# Reading the interface between a minibinder and a bacterial glutaredoxin

The starting design is an 88-residue minibinder that lays two helices and the loop between them against a bacterial glutaredoxin.

Target sequence: MTELYPHTEIKALIASNPIVVFGKGEQGQPMCGFTAKVQNVFEDLDLEYAMVNILKDSDLRAEMKTFSDWPTFPQVYLNGEFIGGCDIVLEMHENGQFIVE

Starting design: SNEEEKDKKLFEKAKRRIKHGFRDMILQIKDPNYEPPPPEEFEEQLKNVRNMLEKALKKLKSKEYKKELKKVYKEYYKEAIKEYKKAQ

Modelled complex:
């Protein structure tokens, strides 16, 4: 039985993990090139992230559309703040914005 | 003032979200390895970015920032429509 993924559980996951990626596939096993690019950035920097596979839960996939108002996947949260998808992650990486000091 | 600084930060954040929301759509439309979204899904994606705009317009106080945000939105909207038509 697939249960609905309520916004409070999504908020708790986002609040308790420094990086959360909602995307297509599992950690290290992306099913979409854009999800793969996001994972590669974090893995290349040796940054841990929570991976949520929206392909396994159509209700979650639908809920994320209203939760974030974001048009696409992947959707990335950093330190509790939604930062965007693939485009912003690649831009931040190119500009060195994930490297602390 | 503090109120003007809060309004500016809200504007910059909203502009960034609209820009990158549309750019993610366009990247996926233009990628030759991916099928463009069907019309219903594309309309849903447009609605998501429209919601970003509308939420920001409700919070912004400066008429100048509202006008500029609408301009940014319209420019990226036109680009997304153009690229989607090319992919059809």
């Amino acid at each position: 039985m697939t249960e609905l993924y309520p916004h409070t559980e999504i908020k708790a996951l986002i609040a308790s993990n420094p990086i959360v990626v909602f995307g297509k596939g599992e950690q290290g096993q992306p099913m979409c090139g854009f999800t793969a690019k996001v994972q590669n950035v974090f893995e290349d920097l040796d940054l841990e992230y929570a991976m949520v596979n929206i392909l396994k839960d159509s209700d979650l996939r639908a809920e994320m559309k209203t939760f974030s108002d974001w048009p696409t996947f992947p959707q990335v949260y950093l330190n509790g703040e939604f930062i965007g998808g693939c485009d912003i992650v690649l831009e931040m990486h190119e500009n060195g914005q994930f490297i602390v000091e | 003032s503090n109120e003007e600084e809060k309004d500016k930060k809200l504007f910059e954040k909203a502009k960034r979200r609209i820009k990158h929301g549309f750019r993610d759509m366009i990247l996926q439309i233009k990628d030759p390895n991916y099928e463009p979204p069907p019309p219903e899904e594309f309309e849903e994606q447009l609605k998501n970015v429209r919601n970003m705009l509308e939420k920001a317009l409700k919070k912004l106080k400066s008429k100048e920032y509202k006008k500029e945000l609408k301009k940014v939105y319209k420019e990226y909207y036109k680009e997304a429509i153009k690229e989607y038509k090319k992919a059809q």

The binder's first helix runs past the target's Phe82, Trp70 and Asp87 toward its Phe34, which the connecting loop also meets. The second helix covers the target's Lys65 and its loop from Asp69 to Pro71. All structures and outcomes described here are computed predictions, and none has been checked by experiment.

Each variant makes one mutation in the incumbent, the best design so far, and is compared with it. Mutations always refer to binder residues.

## Around the target's Trp70 and Lys65

Asn48Leu increases predicted affinity. In the second helix, Asn48 lies against the target's Asp69, Trp70 and Pro71 and hydrogen bonds to the Trp70 backbone. Leucine gives up that bond but stays against the Trp70 and Pro71 rings. A nonpolar side chain probably suits these surfaces better than an amide, which is costly to strip of water. This variant becomes the incumbent.

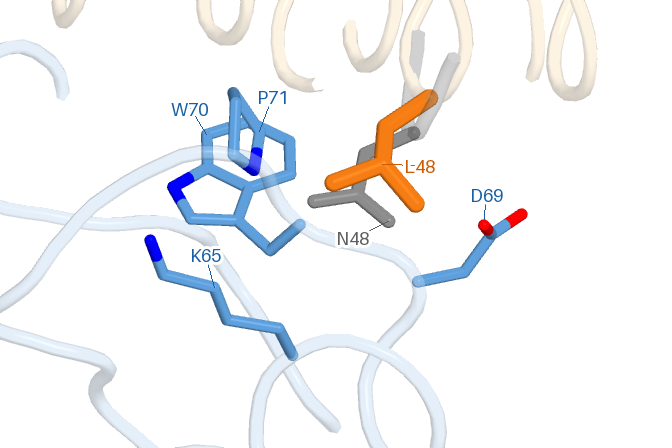
Asn48Leu near the target's Lys65, Asp69, Trp70 and Pro71, with the old side chain in gray, the new one in orange and target residues in blue. Dashes in these pictures mark polar contacts in a single prediction; only those that persist from model to model count as bonds in the text.

With Asp24His, predicted affinity is far lower. Asp24, in the first helix, rests against the target's Gly85 and hydrogen bonds to Trp70 and to the backbone of Cys86 and Asp87. A small carboxylate is well suited to accepting bonds from backbone NH groups, and a bulkier ring probably cannot take its place. The histidine cannot be positioned reliably, so the details are uncertain. Asp24 stays.

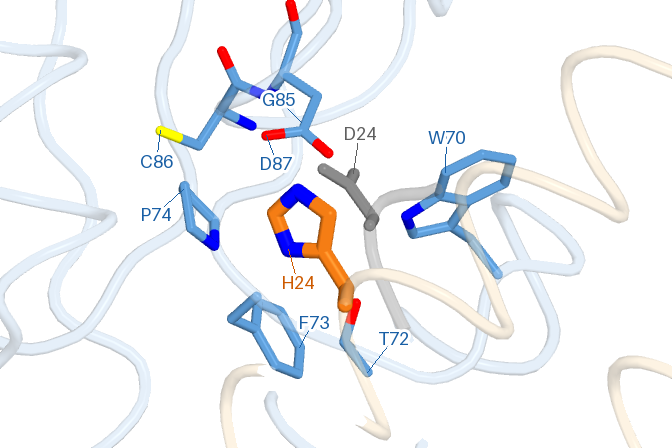
Asp24His among the target's Trp70, Thr72, Gly85, Cys86 and Asp87.

Glu41Thr brings a predicted loss. Glu41, in the second helix, forms a salt bridge with the target's Lys65, whereas the short, neutral threonine finds no lasting partner. A bridge between the binder's Lys13 and the target's Glu81 also disappears. Removing negative charge near Lys65 may contribute to the loss, and the incumbent keeps its glutamate.

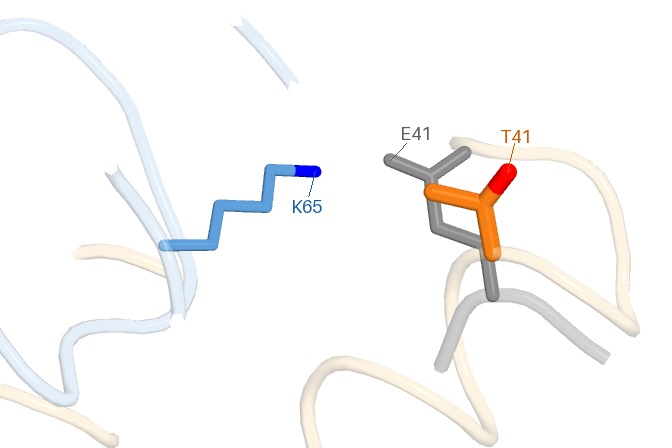
Glu41Thr and the target's Lys65.

## Along the first helix, from the target's Phe82 to Phe34

Arg17Met raises predicted affinity. The arginine hydrogen bonds to the backbone of the target's Ser68 and Asp69 while leaning on Trp70 and Phe82. Methionine drops those bonds, keeps the aromatic neighbors and reaches Ile83. Elsewhere, the binder's Met52 settles against the target's Asp69, and the bridge from Glu41 to Lys65 lapses. The benefit may come from removing a charged group from a largely nonpolar patch. Met17 joins Leu48 in the incumbent.

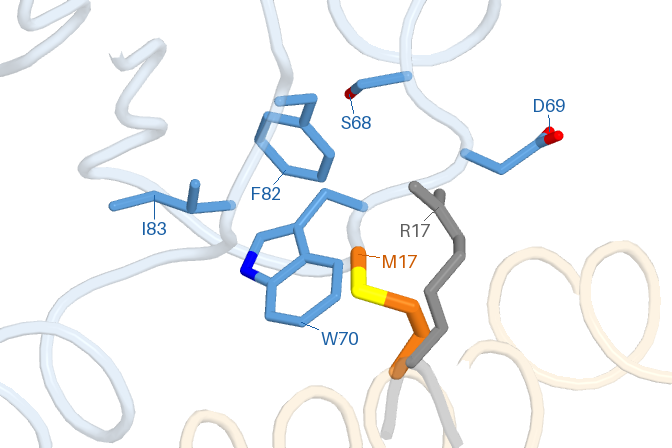
Arg17Met beside the target's Ser68, Asp69, Trp70, Phe82 and Ile83.

Leu27Asn gives a predicted gain. Leucine sits against the target's Asp87, while asparagine only grazes that residue and Phe34. Meanwhile, the binder's Asp24 gains contact with the target's Thr72, and its Tyr34 with the target's Cys32. A compact polar side chain may be a better neighbor for a carboxylate and may let nearby residues settle closer. Asn27 is carried forward with Met17 and Leu48.

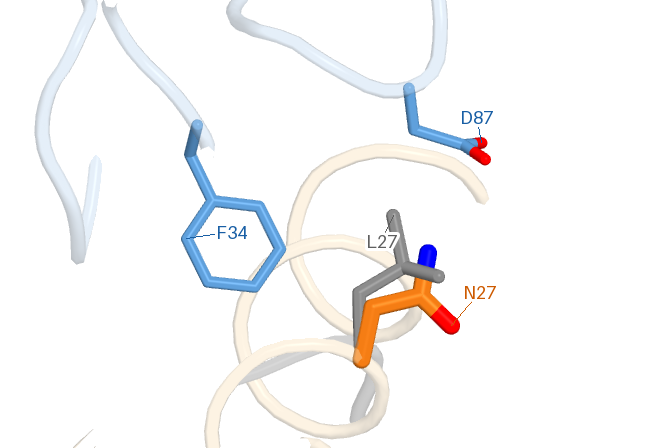
Leu27Asn near the target's Phe34 and Asp87.

## The margins of the interface

Asn51Ser leaves predicted affinity about the same. Either side chain merely brushes the target's Asp69 from the second helix, so shortening it gives up little. The binder's Leu48 loses contact with Asp69, at no evident cost. The incumbent stands.

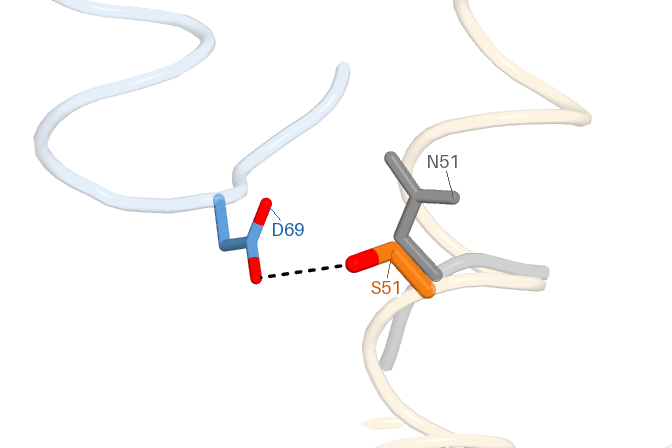
Asn51Ser beside the target's Asp69.

Tyr34Asn also makes little difference to predicted affinity. From the connecting loop, the tyrosine hydrogen bonds to the target's Lys24 and lies against its Cys32 and Phe34. Asparagine maintains none of this. The contacts do not explain why so much can go without a penalty, and the mutation is not adopted.

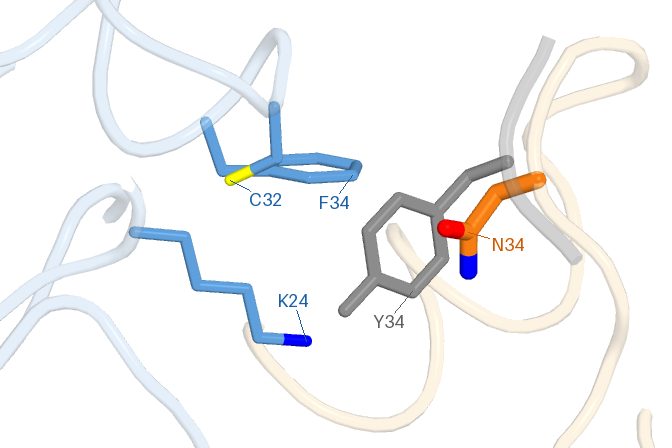
The binder's Tyr34Asn with the target's Lys24, Cys32 and Phe34.

For Lys19Arg, predicted affinity is essentially unchanged. Lys19, in the first helix, forms a salt bridge with the target's Glu91, and arginine does the same. One long, positive side chain stands in for another, and the incumbent keeps lysine.

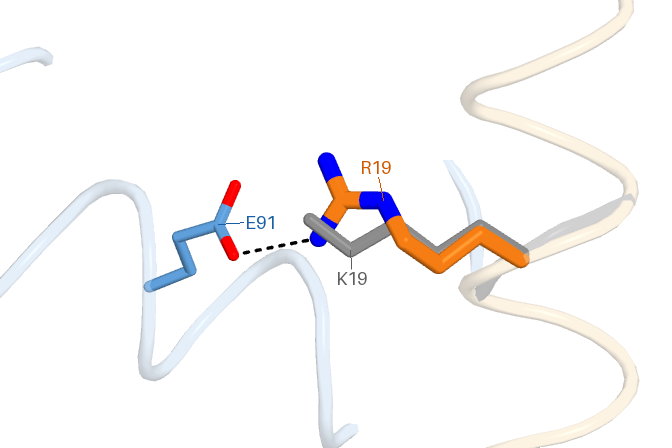
Lys19Arg facing the target's Glu91.

## Over the target's Trp70 and Pro71

Leu48Phe produces no clear predicted gain or loss. In this incumbent, leucine touches the target's Lys65, Asp69 and Pro71. Phenylalanine extends that reach to Thr66 and Trp70, and the binder's Glu44 picks up a salt bridge with Lys65. However, the binder's Gln45 loses its hydrogen bond to the target's Pro71 backbone, Val49 parts from Pro71, and Asp24 from Thr72. The larger ring seems to win contacts at its neighbors' expense, so Leu48 remains.

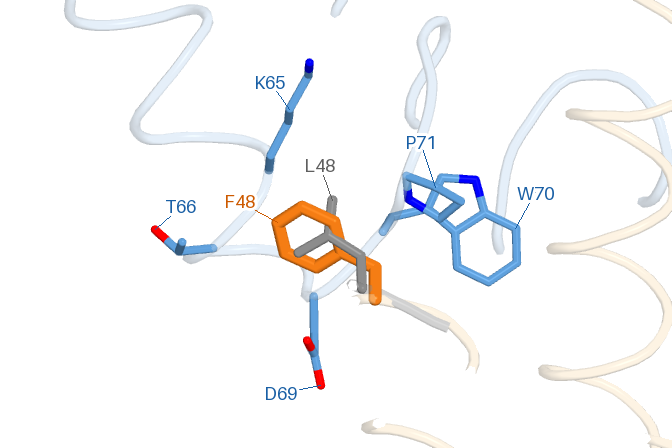
Leu48Phe against the target's Lys65, Thr66, Asp69, Trp70 and Pro71.

Gly21Tyr sharply decreases predicted affinity. The glycine, in the first helix, just skims the target's Trp70 and Pro71, and tyrosine presses against both. The binder's His20 gains contact with the target's Asp87, but Asp24, Tyr34 and Leu48 come away from the target's Thr72, Cys32 and Lys65, respectively. Such scattered losses suggest that the ring wedges the partners apart where the helix needs a close approach. Glycine is retained.

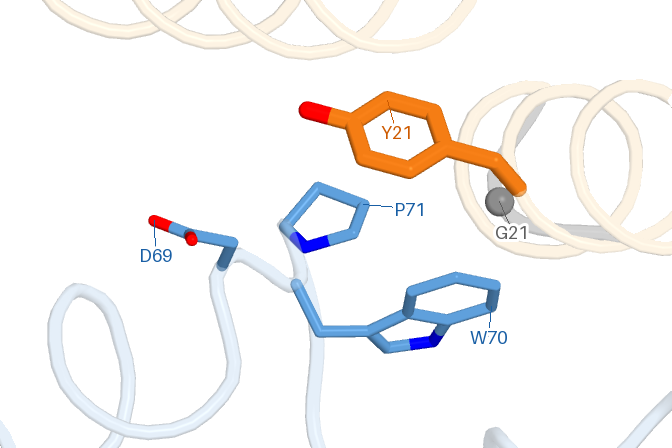
Gly21Tyr next to the target's Asp69, Trp70 and Pro71.

## Toward the target's Lys65, Phe82 and Asp87

With Glu41Asp, predicted affinity holds roughly level. Glu41 again bridges to the target's Lys65 in this incumbent, and the shorter aspartate makes no consistent contact. Threonine also lost the bridge, yet fared worse. Keeping a negative charge nearby may therefore matter more than the direct pairing, although the two mutations were made in different incumbents. Glu41 stays.

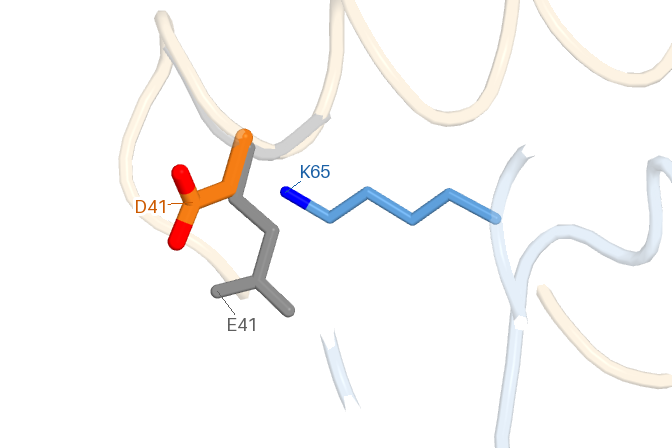
Glu41Asp and the target's Lys65.

Met17Thr has no appreciable effect on predicted affinity. Methionine lies against the target's Trp70 and Phe82, while threonine only just reaches Trp70. The binder's Leu48 and Met52 also lose touch with the target's Asp69. Since a small neutral residue does about as well, the earlier gain here probably owes more to removing arginine than to methionine's packing. Met17 is kept.

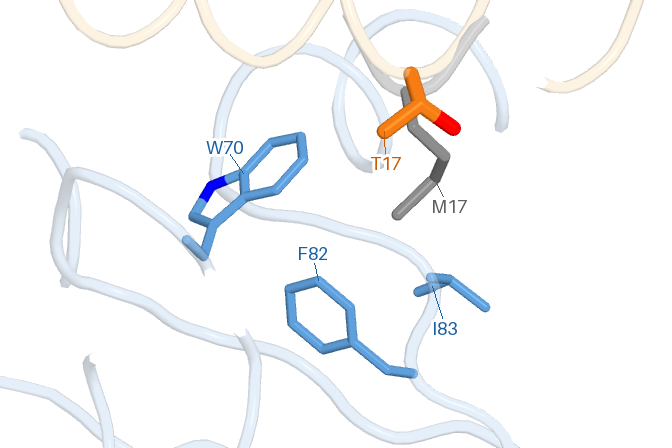
Met17Thr near the target's Trp70, Phe82 and Ile83.

Predicted affinity is lower with Asn27Trp. Where asparagine hardly meets the target, tryptophan spreads across its Phe34, Lys37, Cys86, Asp87 and Leu90. The binder's Asp24 gains contact with the target's Asp87 but loses Thr72, and Leu48 lifts off the target's Pro71. As with leucine, nonpolar bulk here may disturb the fit of other residues, so more contact need not mean a better design. Asn27 remains.

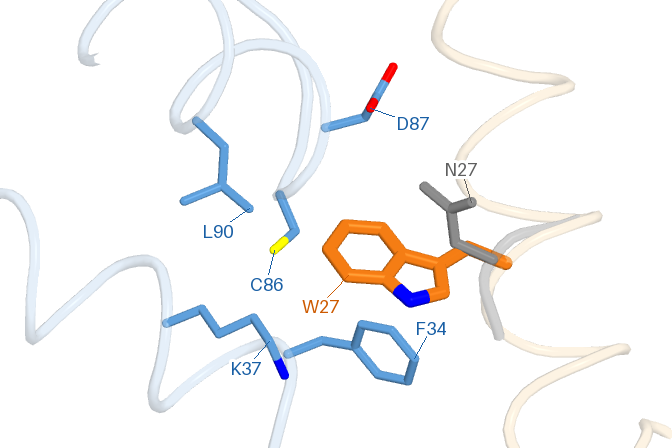
Asn27Trp among the target's Phe34, Lys37, Cys86, Asp87 and Leu90.

## Beside the target's Asp69 and Glu91

Asn51His leaves predicted affinity much as it was. Histidine turns a glancing contact with the target's Asp69 into a hydrogen bond, while the binder's Leu48 and Met52 lose their contacts with that residue. The changes may offset each other, or a bond at the edge may be worth little when water can supply one. Like serine, histidine is not adopted.

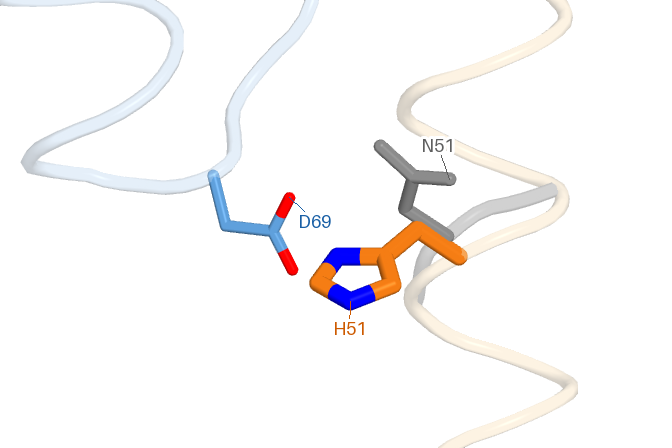
Asn51His beside the target's Asp69.

Lys19Tyr yields neither a clear predicted gain nor a loss. The salt bridge to the target's Glu91 is gone, and tyrosine makes only faint contact with Asp87. Given that lysine, arginine and tyrosine all fare alike, the bridge probably contributes little. The incumbent is unchanged.

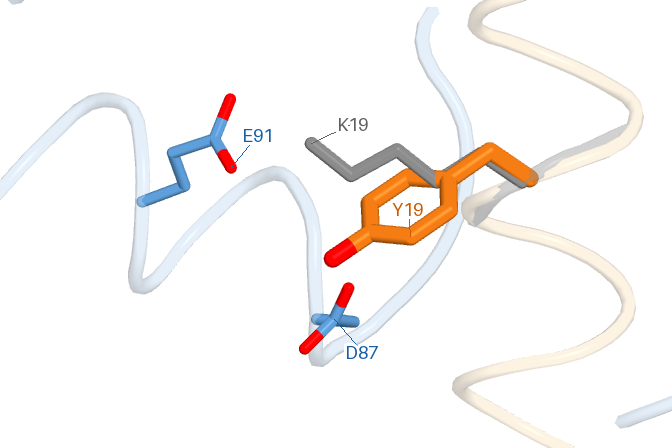
Lys19Tyr near the target's Asp87 and Glu91.

## On either side of the target's Trp70

Gln45Phe causes a large predicted loss. Gln45, in the second helix, both rests on the target's Pro71 and hydrogen bonds to its backbone. Phenylalanine keeps the contact but cannot form the bond. The effects reach the first helix, where His20 loses contact with the target's Trp70, and Asp24 loses its hydrogen bond to Trp70 and its contact with Thr72. Leu48Phe broke the Gln45 bond without a clear penalty, so this wider disruption is the likelier cause. Glutamine stays.

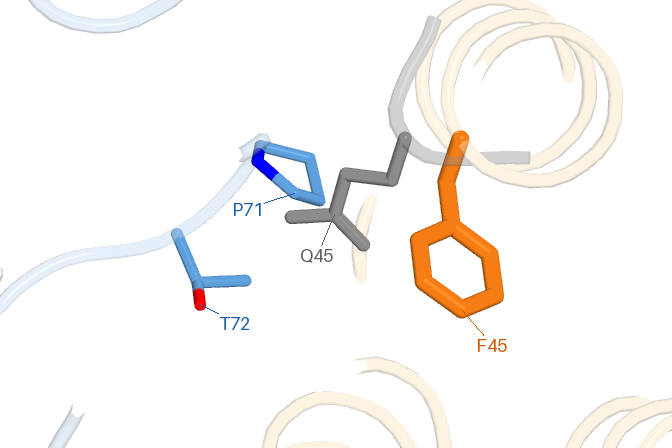
Gln45Phe at the target's Pro71 and Thr72.

Under Met17Phe, predicted affinity barely moves. Phenylalanine keeps methionine's contacts with the target's Trp70 and Phe82 and adds Ile83. Neutral side chains of quite different sizes thus perform alike, which supports the idea that arginine was the drawback. The incumbent retains methionine.

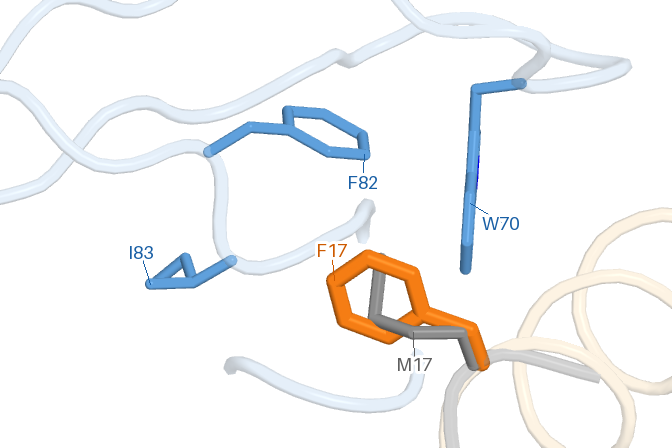
Met17Phe against the target's Trp70, Phe82 and Ile83.

## The flank of the second helix

Lys55Arg keeps predicted affinity about level. Both residues form a salt bridge with the target's Asp69. Arginine also lies against that aspartate, while the binder's Met52 no longer does, in what looks like an even exchange. Lys55 is kept.

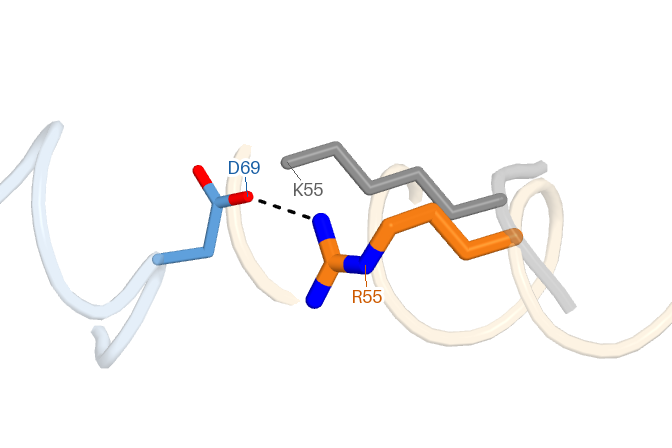
Lys55Arg paired with the target's Asp69.

Lys47Glu makes no notable difference to predicted affinity. Neither side chain has a persistent contact with the target, which probably explains why even a charge reversal is tolerated. The incumbent stands.

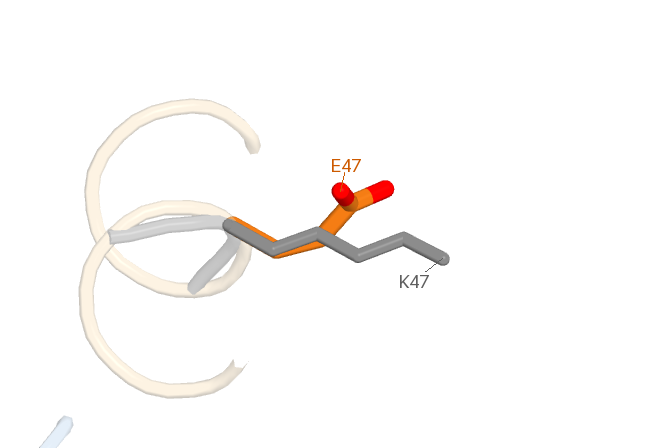
Lys47Glu, with no target residue close enough to be drawn.

## What this glutaredoxin asks of a binder

The best design overall combines Arg17Met + Leu27Asn + Asn48Leu. Its predicted affinity is far higher than that of the starting design, and its interface is modelled with confidence.

Final design: SNEEEKDKKLFEKAKRMIKHGFRDMINQIKDPNYEPPPPEEFEEQLKLVRNMLEKALKKLKSKEYKKELKKVYKEYYKEAIKEYKKAQ

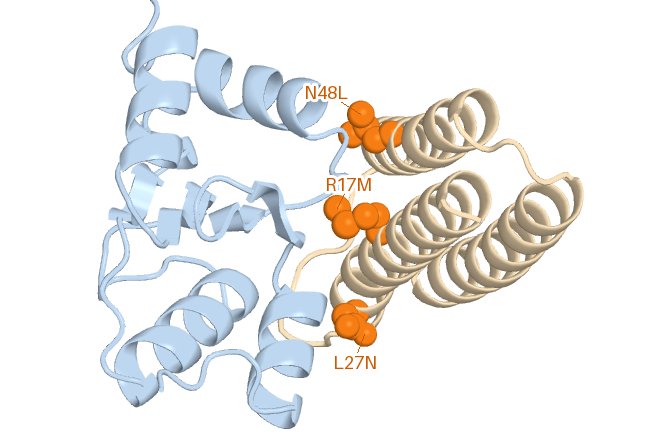
The whole final complex, with the target in pale blue, the binder in pale orange and the side chains that differ from the start as orange spheres.

The predictions favor a close fit around the target's Trp70, Pro71 and Thr72 and the backbone near its Asp87. On the binder, that means Asp24 for hydrogen bonding, Gly21 for clearance and Gln45 against the proline. The aromatic replacement tried at each of these positions brings a large predicted loss.

Around this center, the predictions favor a nonpolar residue at binder position 48, either leucine or phenylalanine, and an uncharged one at 17, where size matters little. Position 27 does best with compact, polar asparagine, and position 41 appears to prefer an acidic side chain near the target's Lys65. Binder positions 19, 34, 47 and 51 tolerate the mutations tried, and 55 accepts lysine or arginine.

The binder's His20 and Arg23 engage the target's Asp87, Gln28 and Asp31 meet its Phe34, Met25 and Val49 cover its Pro71, and Met52 rests on its Asp69 and Trp70. These positions were never mutated, so their preferences are untested.

Above all, the predictions argue against adding bulk that makes new contacts locally while loosening the fit around the target's Trp70 loop.